Scientist: The site on this thaumatin-like protein from Apophysomyces mixes exposed aromatic rings with charged and polar groups. How can a nanobody cover the rings while giving those groups partners to replace water?

The target is MRFSTTITVSVLLCAFSSTSLAKDIIVKNNCGTTVDVDSLTNGQGPVGVDGLGPGQSKTYSFPTGWAGRFWGRENCNSYGCPPESAANPGSLAEFKFDGYGGNDFYDVSFVDGWNLPISISPNGGQSDGNKYRCGSPTCSQLPDCPSGFAVYNNGAYVGCQSACSHFNAPQYCCTGSNNTPQTCGPSQYSQQVKNKCPDVYSYAFDDPTSTYTCNTQSYTVTFCP

The starting nanobody, numbered sequentially like the target, is EVQLLESGGGLVQAGDSLRLSCAASGRTISTYNMGWFRQAPGKEREFVAAITSSDGTTYYADSVKGRFTISRDNAKNTVYLQMNSLKPEDTAIYYCAAKLGSSGKKARLPGWYDYWGQGTQVTVSS

Modelled complex:
């Protein structure tokens, strides 16, 4: 006696429609003023995205493998906010989602100057005791701006140049004959940045103490953390 | 979408030269920063060289500067690594990689690269 069990195991593949592969960046303005939030997707031009009043947040969603950066500008309502191409000077939050080894990569960068206190915090993810695994790079108090490095737009302060931006020279930008870690190390300027904000990129090759990894579905960028 | 295929690896003796090629397909590499990385057995993948899309600025690891030269030919959609004065410590699998964008600021970091080749073996005997 044979029982023919026809298992119509079809195909249970239809449940994927509700699963998003996108990752989110939540931008939170903890400053006392409106921050105009800007973003750039690598390979595309920068775009302004939103003005956030004090205490406001907005969530932005990006596709798998997205790479880009966020920054903020203050005082855009009063007079001549610099265009988005003036992310120099600017405190940058930089991301590469779904990169090498199944990791998201992120950093706070002052290599292009600074204007606002800033942090990045992963939402979830599993730390392994390493500061740079799912850690939260934070600069709560900006470095002092060296004499002559301040940038103004119509008399209003907009931010501070990095040494690379100020001098535009290979030893500060890590280019030309200074294009290796041995030939481009920390300067007095990058050390002043790193002393105040040890979590941030202070110059182009500051990788060991500036790059963070995680693997999670969202991150919070906070201005004035 | 961008597919990368390395070639030109092989077995050579110390002091010899090799030229690696990385043929790209699927898209032009004209807007990509291109890099070479290498991985020896039991070690992490390490940066070798990169060239930017914007102005052709080059970056090198300290261990290869002066011996290796990265170049690109956008018309052939190909990137090269000329390796001179090879040493046994250059023995590794060499990977080509592409990173969308114009800035070289993350060019040394493998995690920021979008596309990778499958690698070509270079073995340098003493």
């Amino acid at each position: 006696m044979r029982f023919s069990t026809t298992i119509t195991v079809s195909v249970l593949l239809c449940a994927f429609s509700s699963t998003s592969l996108a990752k989110d960046i939540i931008v939170k303005n903890n400053c006392g003023t409106t921050v105009d939030v800007d973003s750039l997707t690598n390979g595309q031009g920068p775009v302004g995205v939103d003005g956030l009043g004090p205490g406001q947040s907005k969530t932005y969603s990006f596709p798998t493998g997205w790479a880009g950066r966020f920054w903020g500008r203050e005082n855009c309502n009063s007079y001549g906010c610099p265009p988005e191409s003036a992310a120099n000077p600017g405190s940058l939050a930089e991301f590469k989602f779904d990169g090498y080894g199944g990791n998201d990569f992120y950093d706070v960068s002052f290599v292009d100057g600074w204007n606002l206190p800033i942090s990045i915090s992963p939402n979830g993810g599993q730390s392994d005791g390493n500061k740079y695994r799912c850690g939260s790079p934070t600069c709560s108090q900006l470095p002092d701006c060296p004499s002559g490095f301040a940038v103004y737009n119509n008399g209003a302060y907009v931010g501070c140049q990095s040494a690379c931006s100020h001098f535009n020279a290979p030893q500060y930008c890590c280019t030309g004959s200074n294009n290796t870690p041995q030939t481009c190390g920390p300067s007095q300027y990058s050390q002043q940045v790193k002393n105040k904000c040890p979590d941030v990129y202070s110059y182009a090759f500051d990788d060991p103490t500036s790059t963070y990894t995680c693997n999670t579905q969202s991150y919070t960028v906070t201005f004035c953390p | 979408e961008v597919q990368l295929l390395e070639s030109g690896g092989g077995l050579v003796q110390a002091g010899d030269s090799l030229r690696l090629s990385c043929a790209a397909s699927g898209r032009t590499i004209s807007t990509y920063n291109m890099g070479w990385f290498r991985q020896a057995p039991g070690k992490e993948r390490e940066f070798v060289a990169a060239i930017t899309s914007s102005d052709g600025t080059t970056y090198y690891a300290d261990s290869v500067k002066g011996r290796f030269t990265i170049s690109r030919d956008n018309a052939k959609n190909t990137v090269y690594l000329q390796m001179n004065s090879l040493k046994p410590e250059d023995t590794a699998i060499y990977y080509c990689a592409a990173k969308l964008g114009s800035s070289g600021k993350k060019a040394r970091l493998p995690g920021w690269y979008d596309y990778w080749g499958q690698g070509t073996q270079v073995t340098v005997s003493s």

Colleague: Initially, CDR3 lies across the target's strands and neighboring loops, while CDR2 and the framework meet the stretch around its Asn179. All structures here are computed, and each outcome comes from comparing modelled interfaces, not from measurement.

Scientist: What happens with serine in place of both Leu109 and Asp114 in CDR3?

Colleague: Predicted binding is greatly reduced. In the starting design, Leu109 rests against the target's Asp207, and Asp114 forms a salt bridge with its Lys96. Serine offers neither bulk nor charge, but the variant has no reliable pose, and the two effects can't be separated.

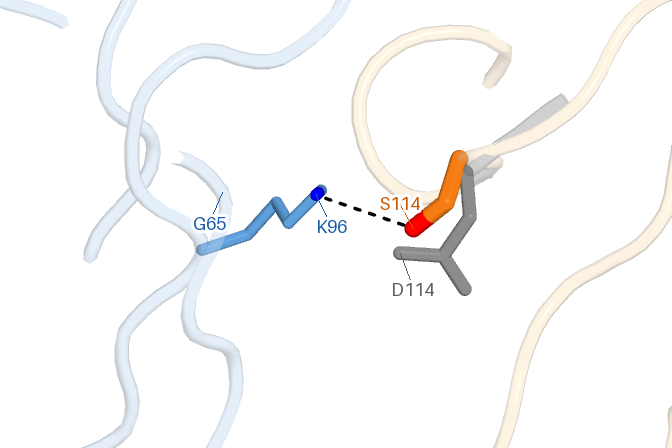
Serine in place of Asp114 near target Gly65 and Lys96, with the old side chain gray, the new orange and target residues blue. These views use one predicted model apiece and draw its polar contacts as dashes; the text follows the consensus of the predictions, so the two can differ.

Scientist: And leucine in place of Thr58 in CDR2, with glycine in place of Asp114?

Colleague: The calculation strongly disfavors that and settles on no clear pose. Thr58 bonds to the target's Asn179 through its backbone, which leucine could also do. Losing the Lys96 salt bridge is a suspect common to both steps, though neither isolates it.

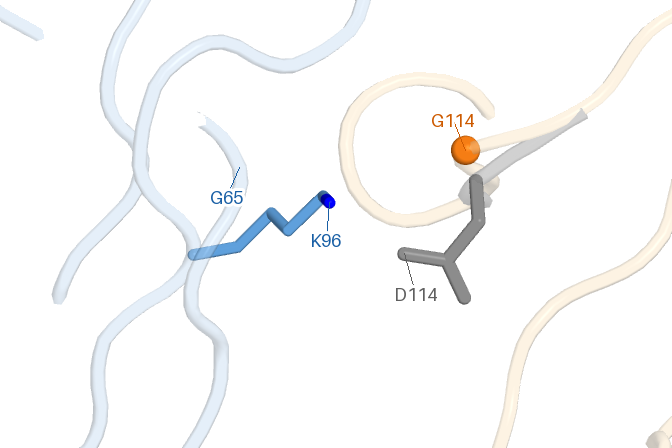
Glycine in place of Asp114, laid onto the earlier pose near target Gly65 and Lys96.

Scientist: What about aspartate in place of Gly56, arginine in place of Lys105 and isoleucine in place of Pro110?

Colleague: This variant is far less likely to bind, by the model. Originally, Gly56 in CDR2 has no stable contact, Lys105 pairs with the target's Asp112, and Pro110 leans on its Tyr100. Replacing glycine or proline can reshape a loop, but without a dependable pose the cause stays open.

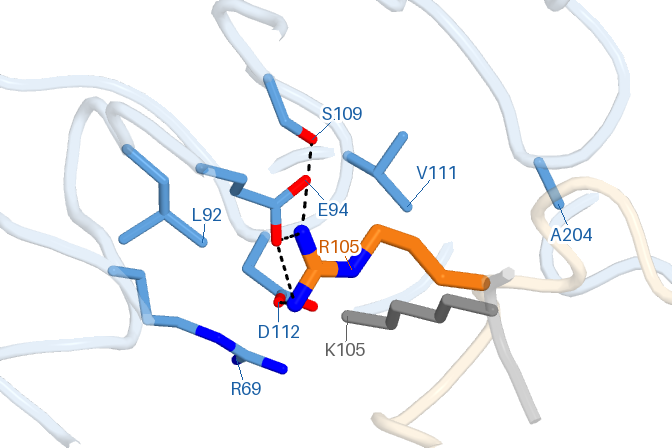
Arginine in place of Lys105, with target residues including Glu94, Val111 and Asp112.

Scientist: Suppose CDR3 takes glutamate in place of Leu100, histidine in place of Lys105 and methionine in place of Tyr113.

Colleague: The modelled interaction gets much stronger, making this the current lead. Glu100 keeps leucine's contacts with the target's Asn42 and Gly43, adding a backbone hydrogen bond to Asn42. His105 trades the Asp112 salt bridge for packing against target Tyr201 and Ala204, and bonds to the latter's backbone. Met113, like tyrosine, only grazes target Lys96. The binder's Ser102, Ser103 and Arg108 also gain hydrogen bonds, so the loop may be better seated, though no single mutation can take the credit.

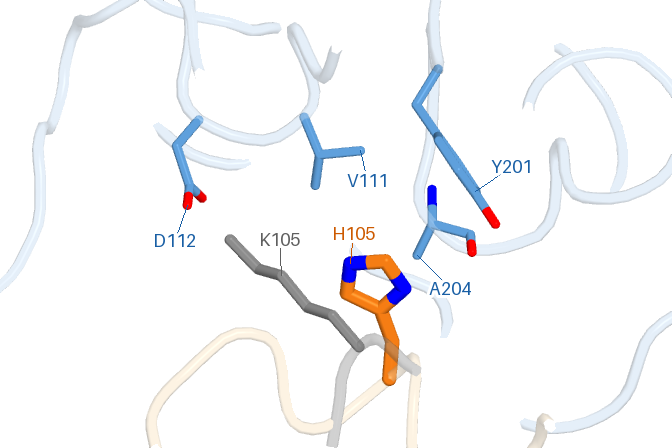
Histidine in place of Lys105 near target Val111, Asp112, Tyr201 and Ala204.

Scientist: From that lead, what do alanine in place of Lys99 and valine in place of Arg108 do?

Colleague: Predicted binding falls sharply. Lys99 only brushes the target's Asn42, and alanine has no lasting contact. Arg108 packs against target Phe205, bonds to the Ala204 backbone and forms a salt bridge with Asp207. Valine keeps just the packing, and other CDR3 hydrogen bonds disappear, so arginine looks the likelier loss.

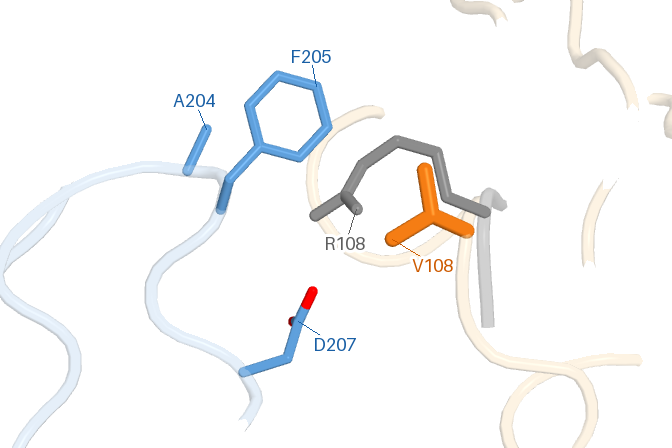
Valine in place of Arg108 beside target Ala204, Phe205 and Asp207.

Scientist: How does tryptophan in place of Tyr59 fare in CDR2?

Colleague: It is predicted to bind much more weakly. Tyrosine sits against the target's Phe205, whereas tryptophan contacts its Asn179 and Thr180. The larger ring apparently cannot reproduce that aromatic pairing.

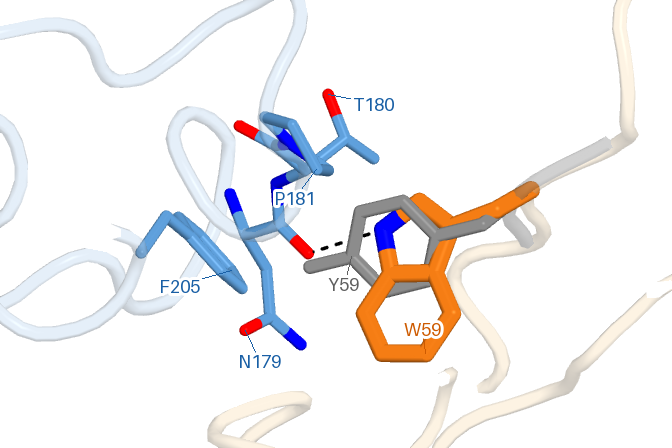
Tryptophan in place of Tyr59, with the old binder laid onto the new pose near target Asn179, Thr180 and Phe205.

Scientist: And valine in place of Tyr59, together with tyrosine in place of Arg108?

Colleague: The pair is heavily disfavored by the calculation. Val59 touches the target's Thr180 instead of Phe205. Tyr108 packs against target Pro181 and Phe205 and bonds to the Asn179 backbone, but lacks arginine's links to Ala204 and Asp207. The nanobody shifts, and its Thr58 and Tyr60 lose their backbone bonds to Asn179. Covering Phe205 seems insufficient by itself.

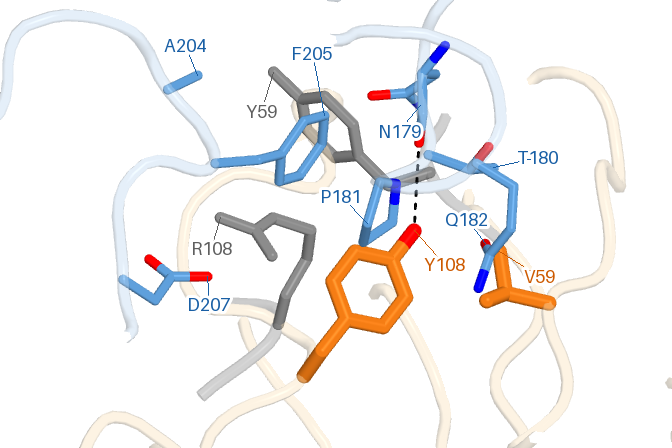
Valine in place of Tyr59 and tyrosine in place of Arg108, with target residues including Asn179, Phe205 and Asp207.

Scientist: What does phenylalanine in place of Gly111 do in CDR3?

Colleague: The modelled interaction becomes far weaker. Glycine lies close to the target's Lys96, Gly99, Tyr100 and Phe105. The new ring reaches target Phe105 and Thr211, but the binder's Arg45 and Pro110 lose their hold on Tyr100. Its bulk probably wedges the surfaces apart.

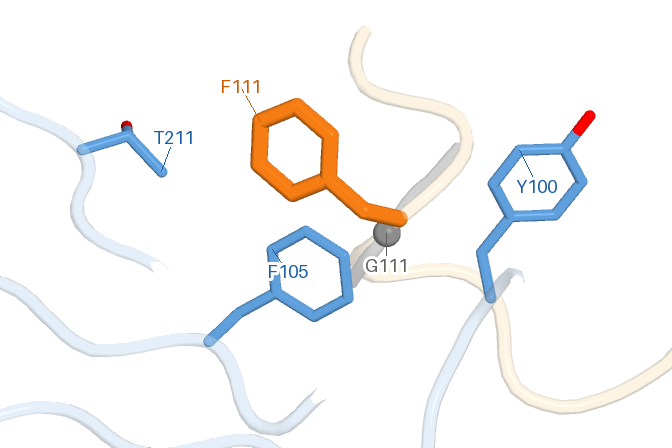
Phenylalanine in place of Gly111 near target Tyr100, Phe105 and Thr211.

Scientist: What about glycine in place of Arg108, with tyrosine in place of Met113?

Colleague: By the model, binding becomes much less likely. Glycine keeps none of arginine's contacts, the pose moves, and the binder's Glu100, Ser102 and Ser103 lose hydrogen bonds. Either residue at 113 hardly meets target Lys96, which again suggests position 108 as the cause.

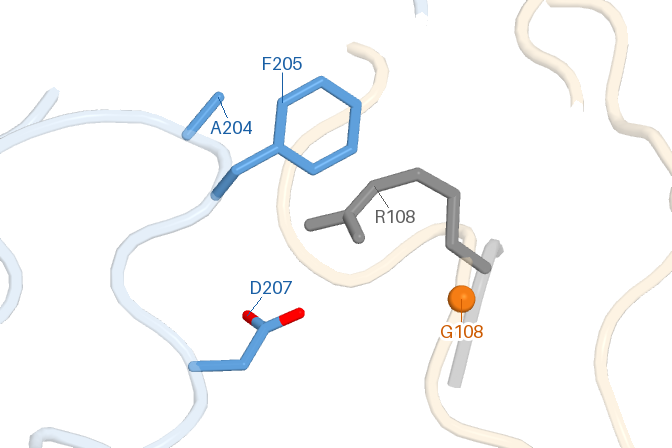
Glycine in place of Arg108 beside target Ala204, Phe205 and Asp207.

Scientist: And threonine in place of Arg108, alone?

Colleague: Predicted binding is drastically reduced, with no trustworthy pose. This isolates the position. Threonine is short and neutral, so presumably it cannot both cover the target's Phe205 and pair with its Asp207.

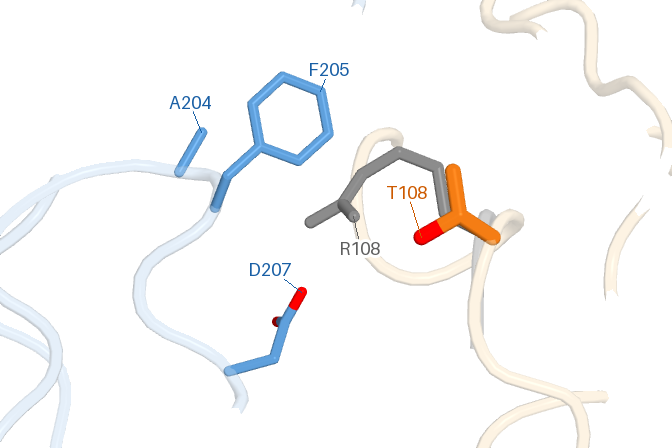
Threonine in place of Arg108 beside target Ala204, Phe205 and Asp207.

Scientist: What comes of leucine in place of Lys99?

Colleague: Predicted binding is improved, and this becomes the current lead. The contacts don't explain why. Leucine, like lysine, only skims the target's Asn42, while the binder's Glu100 and Ser102 actually lose hydrogen bonds.

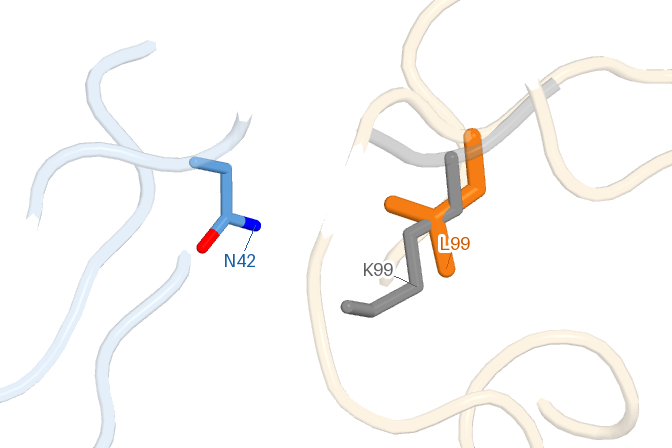
Leucine in place of Lys99 near target Asn42.

Scientist: On that background, how about leucine in place of Glu100 and arginine in place of His105?

Colleague: The design is predicted to bind more tightly, so both mutations carry forward. Leu100 covers the target's Asn42 as well as Gly43. Arg105 gives up histidine's hydrogen bond to target Ala204 but still packs there, adds Val111 and restores the Asp112 salt bridge. The binder's Ser102 gains bonds to Gly43 and Arg69, and Ser103 switches from Arg69 to Asn42. Either mutation could be responsible, but arginine at 105, part of an earlier disfavored trio, evidently suits this setting.

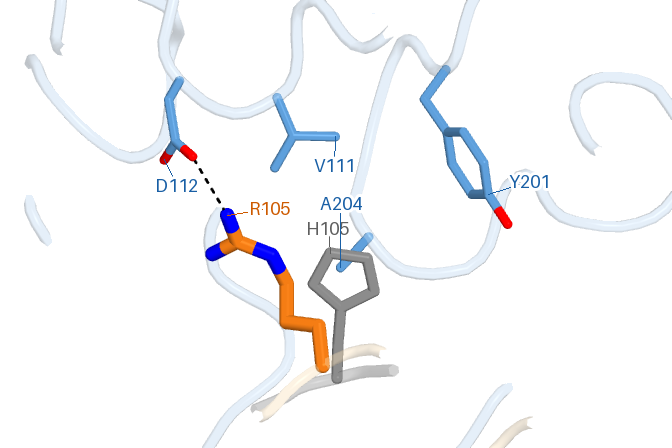
Arginine in place of His105 near target Val111, Asp112, Tyr201 and Ala204.

Scientist: What if isoleucine goes in place of both Gly101 and Ser102, and tyrosine in place of Trp112?

Colleague: The calculation strongly disfavors it and yields no convincing pose. In the lead, Gly101 scarcely meets the target, Ser102 nestles against its Leu40 and Asn42, and Trp112 spans its Ala67, Glu94, Phe95, Lys96 and Phe105. Branched side chains may crowd the loop, and tyrosine may cover too little.

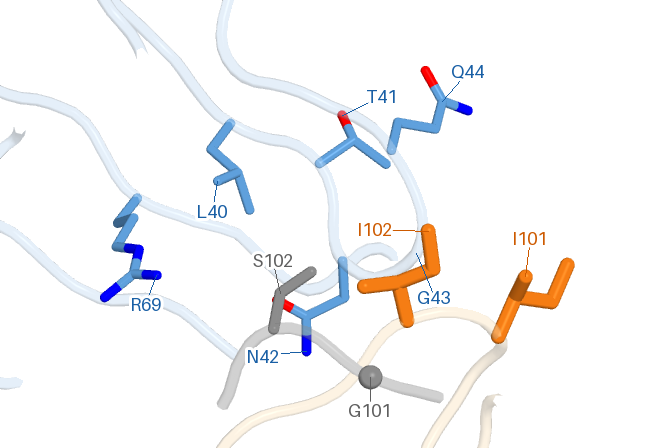
Isoleucine in place of Gly101 and Ser102, laid onto the earlier pose near target Leu40 to Gln44 and Arg69.

Scientist: And alanine in place of Gly101, with proline in place of Ser102?

Colleague: The modelled interaction gets weaker. Ala101 makes only glancing contact, with target Asn42. Pro102 still touches target Leu40 but loses serine's bonds to Gly43 and Arg69, plausibly because proline has no hydroxyl or backbone NH and restricts the loop. The binder's Ser103 also lets go of Asn42.

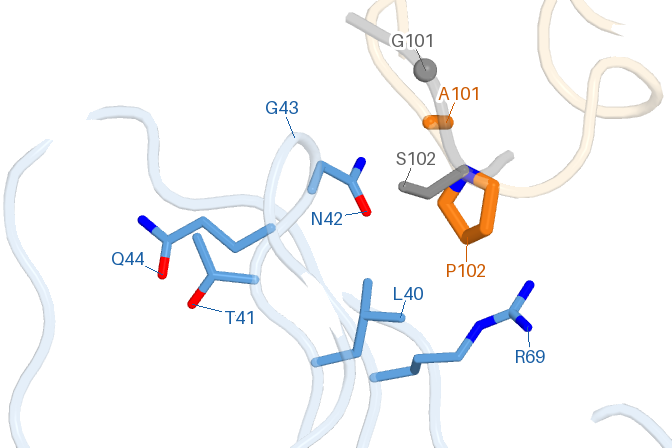
Alanine in place of Gly101 and proline in place of Ser102, near target Leu40 to Gln44 and Arg69.

Scientist: Which design comes out best overall?

Colleague: The current lead, which differs from the start by Leu99, Arg105 and Met113. Its interface is confidently modelled, and its predicted binding is greatly improved.

Its sequence is EVQLLESGGGLVQAGDSLRLSCAASGRTISTYNMGWFRQAPGKEREFVAAITSSDGTTYYADSVKGRFTISRDNAKNTVYLQMNSLKPEDTAIYYCAALLGSSGRKARLPGWMDYWGQGTQVTVSS

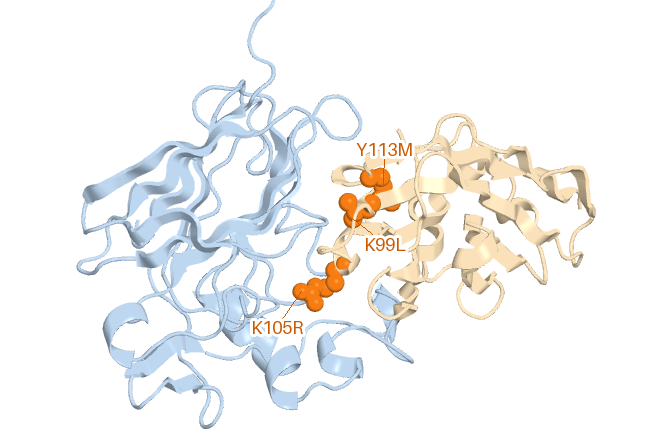
The whole final complex, with the target pale blue, the binder pale orange and side chains that differ from the start as orange spheres.

Scientist: So what does this target want from a binder?

Colleague: The predictions favor positive CDR3 side chains facing its acids: Arg108 for Asp207, Arg105 for Asp112, and the unvaried Lys106 for Glu94 and Asp107. Its Phe205 is best served by the binder's Tyr59 and Arg108, and its strand face holds Trp112, with Asp114 answering Lys96. The binder's Thr58, Tyr60, Asp62 and Lys65 supply hydrogen bonds around target Asn179 and Thr180.

Single mutations support keeping Tyr59, Arg108 and Gly111, and choosing leucine over lysine at 99. Combined mutations suggest, less firmly, keeping Gly101, Ser102, Trp112 and Asp114. By these predictions, avoid bulk where CDR3 hugs the target, and avoid trading away a side chain that packs and pairs charges at once.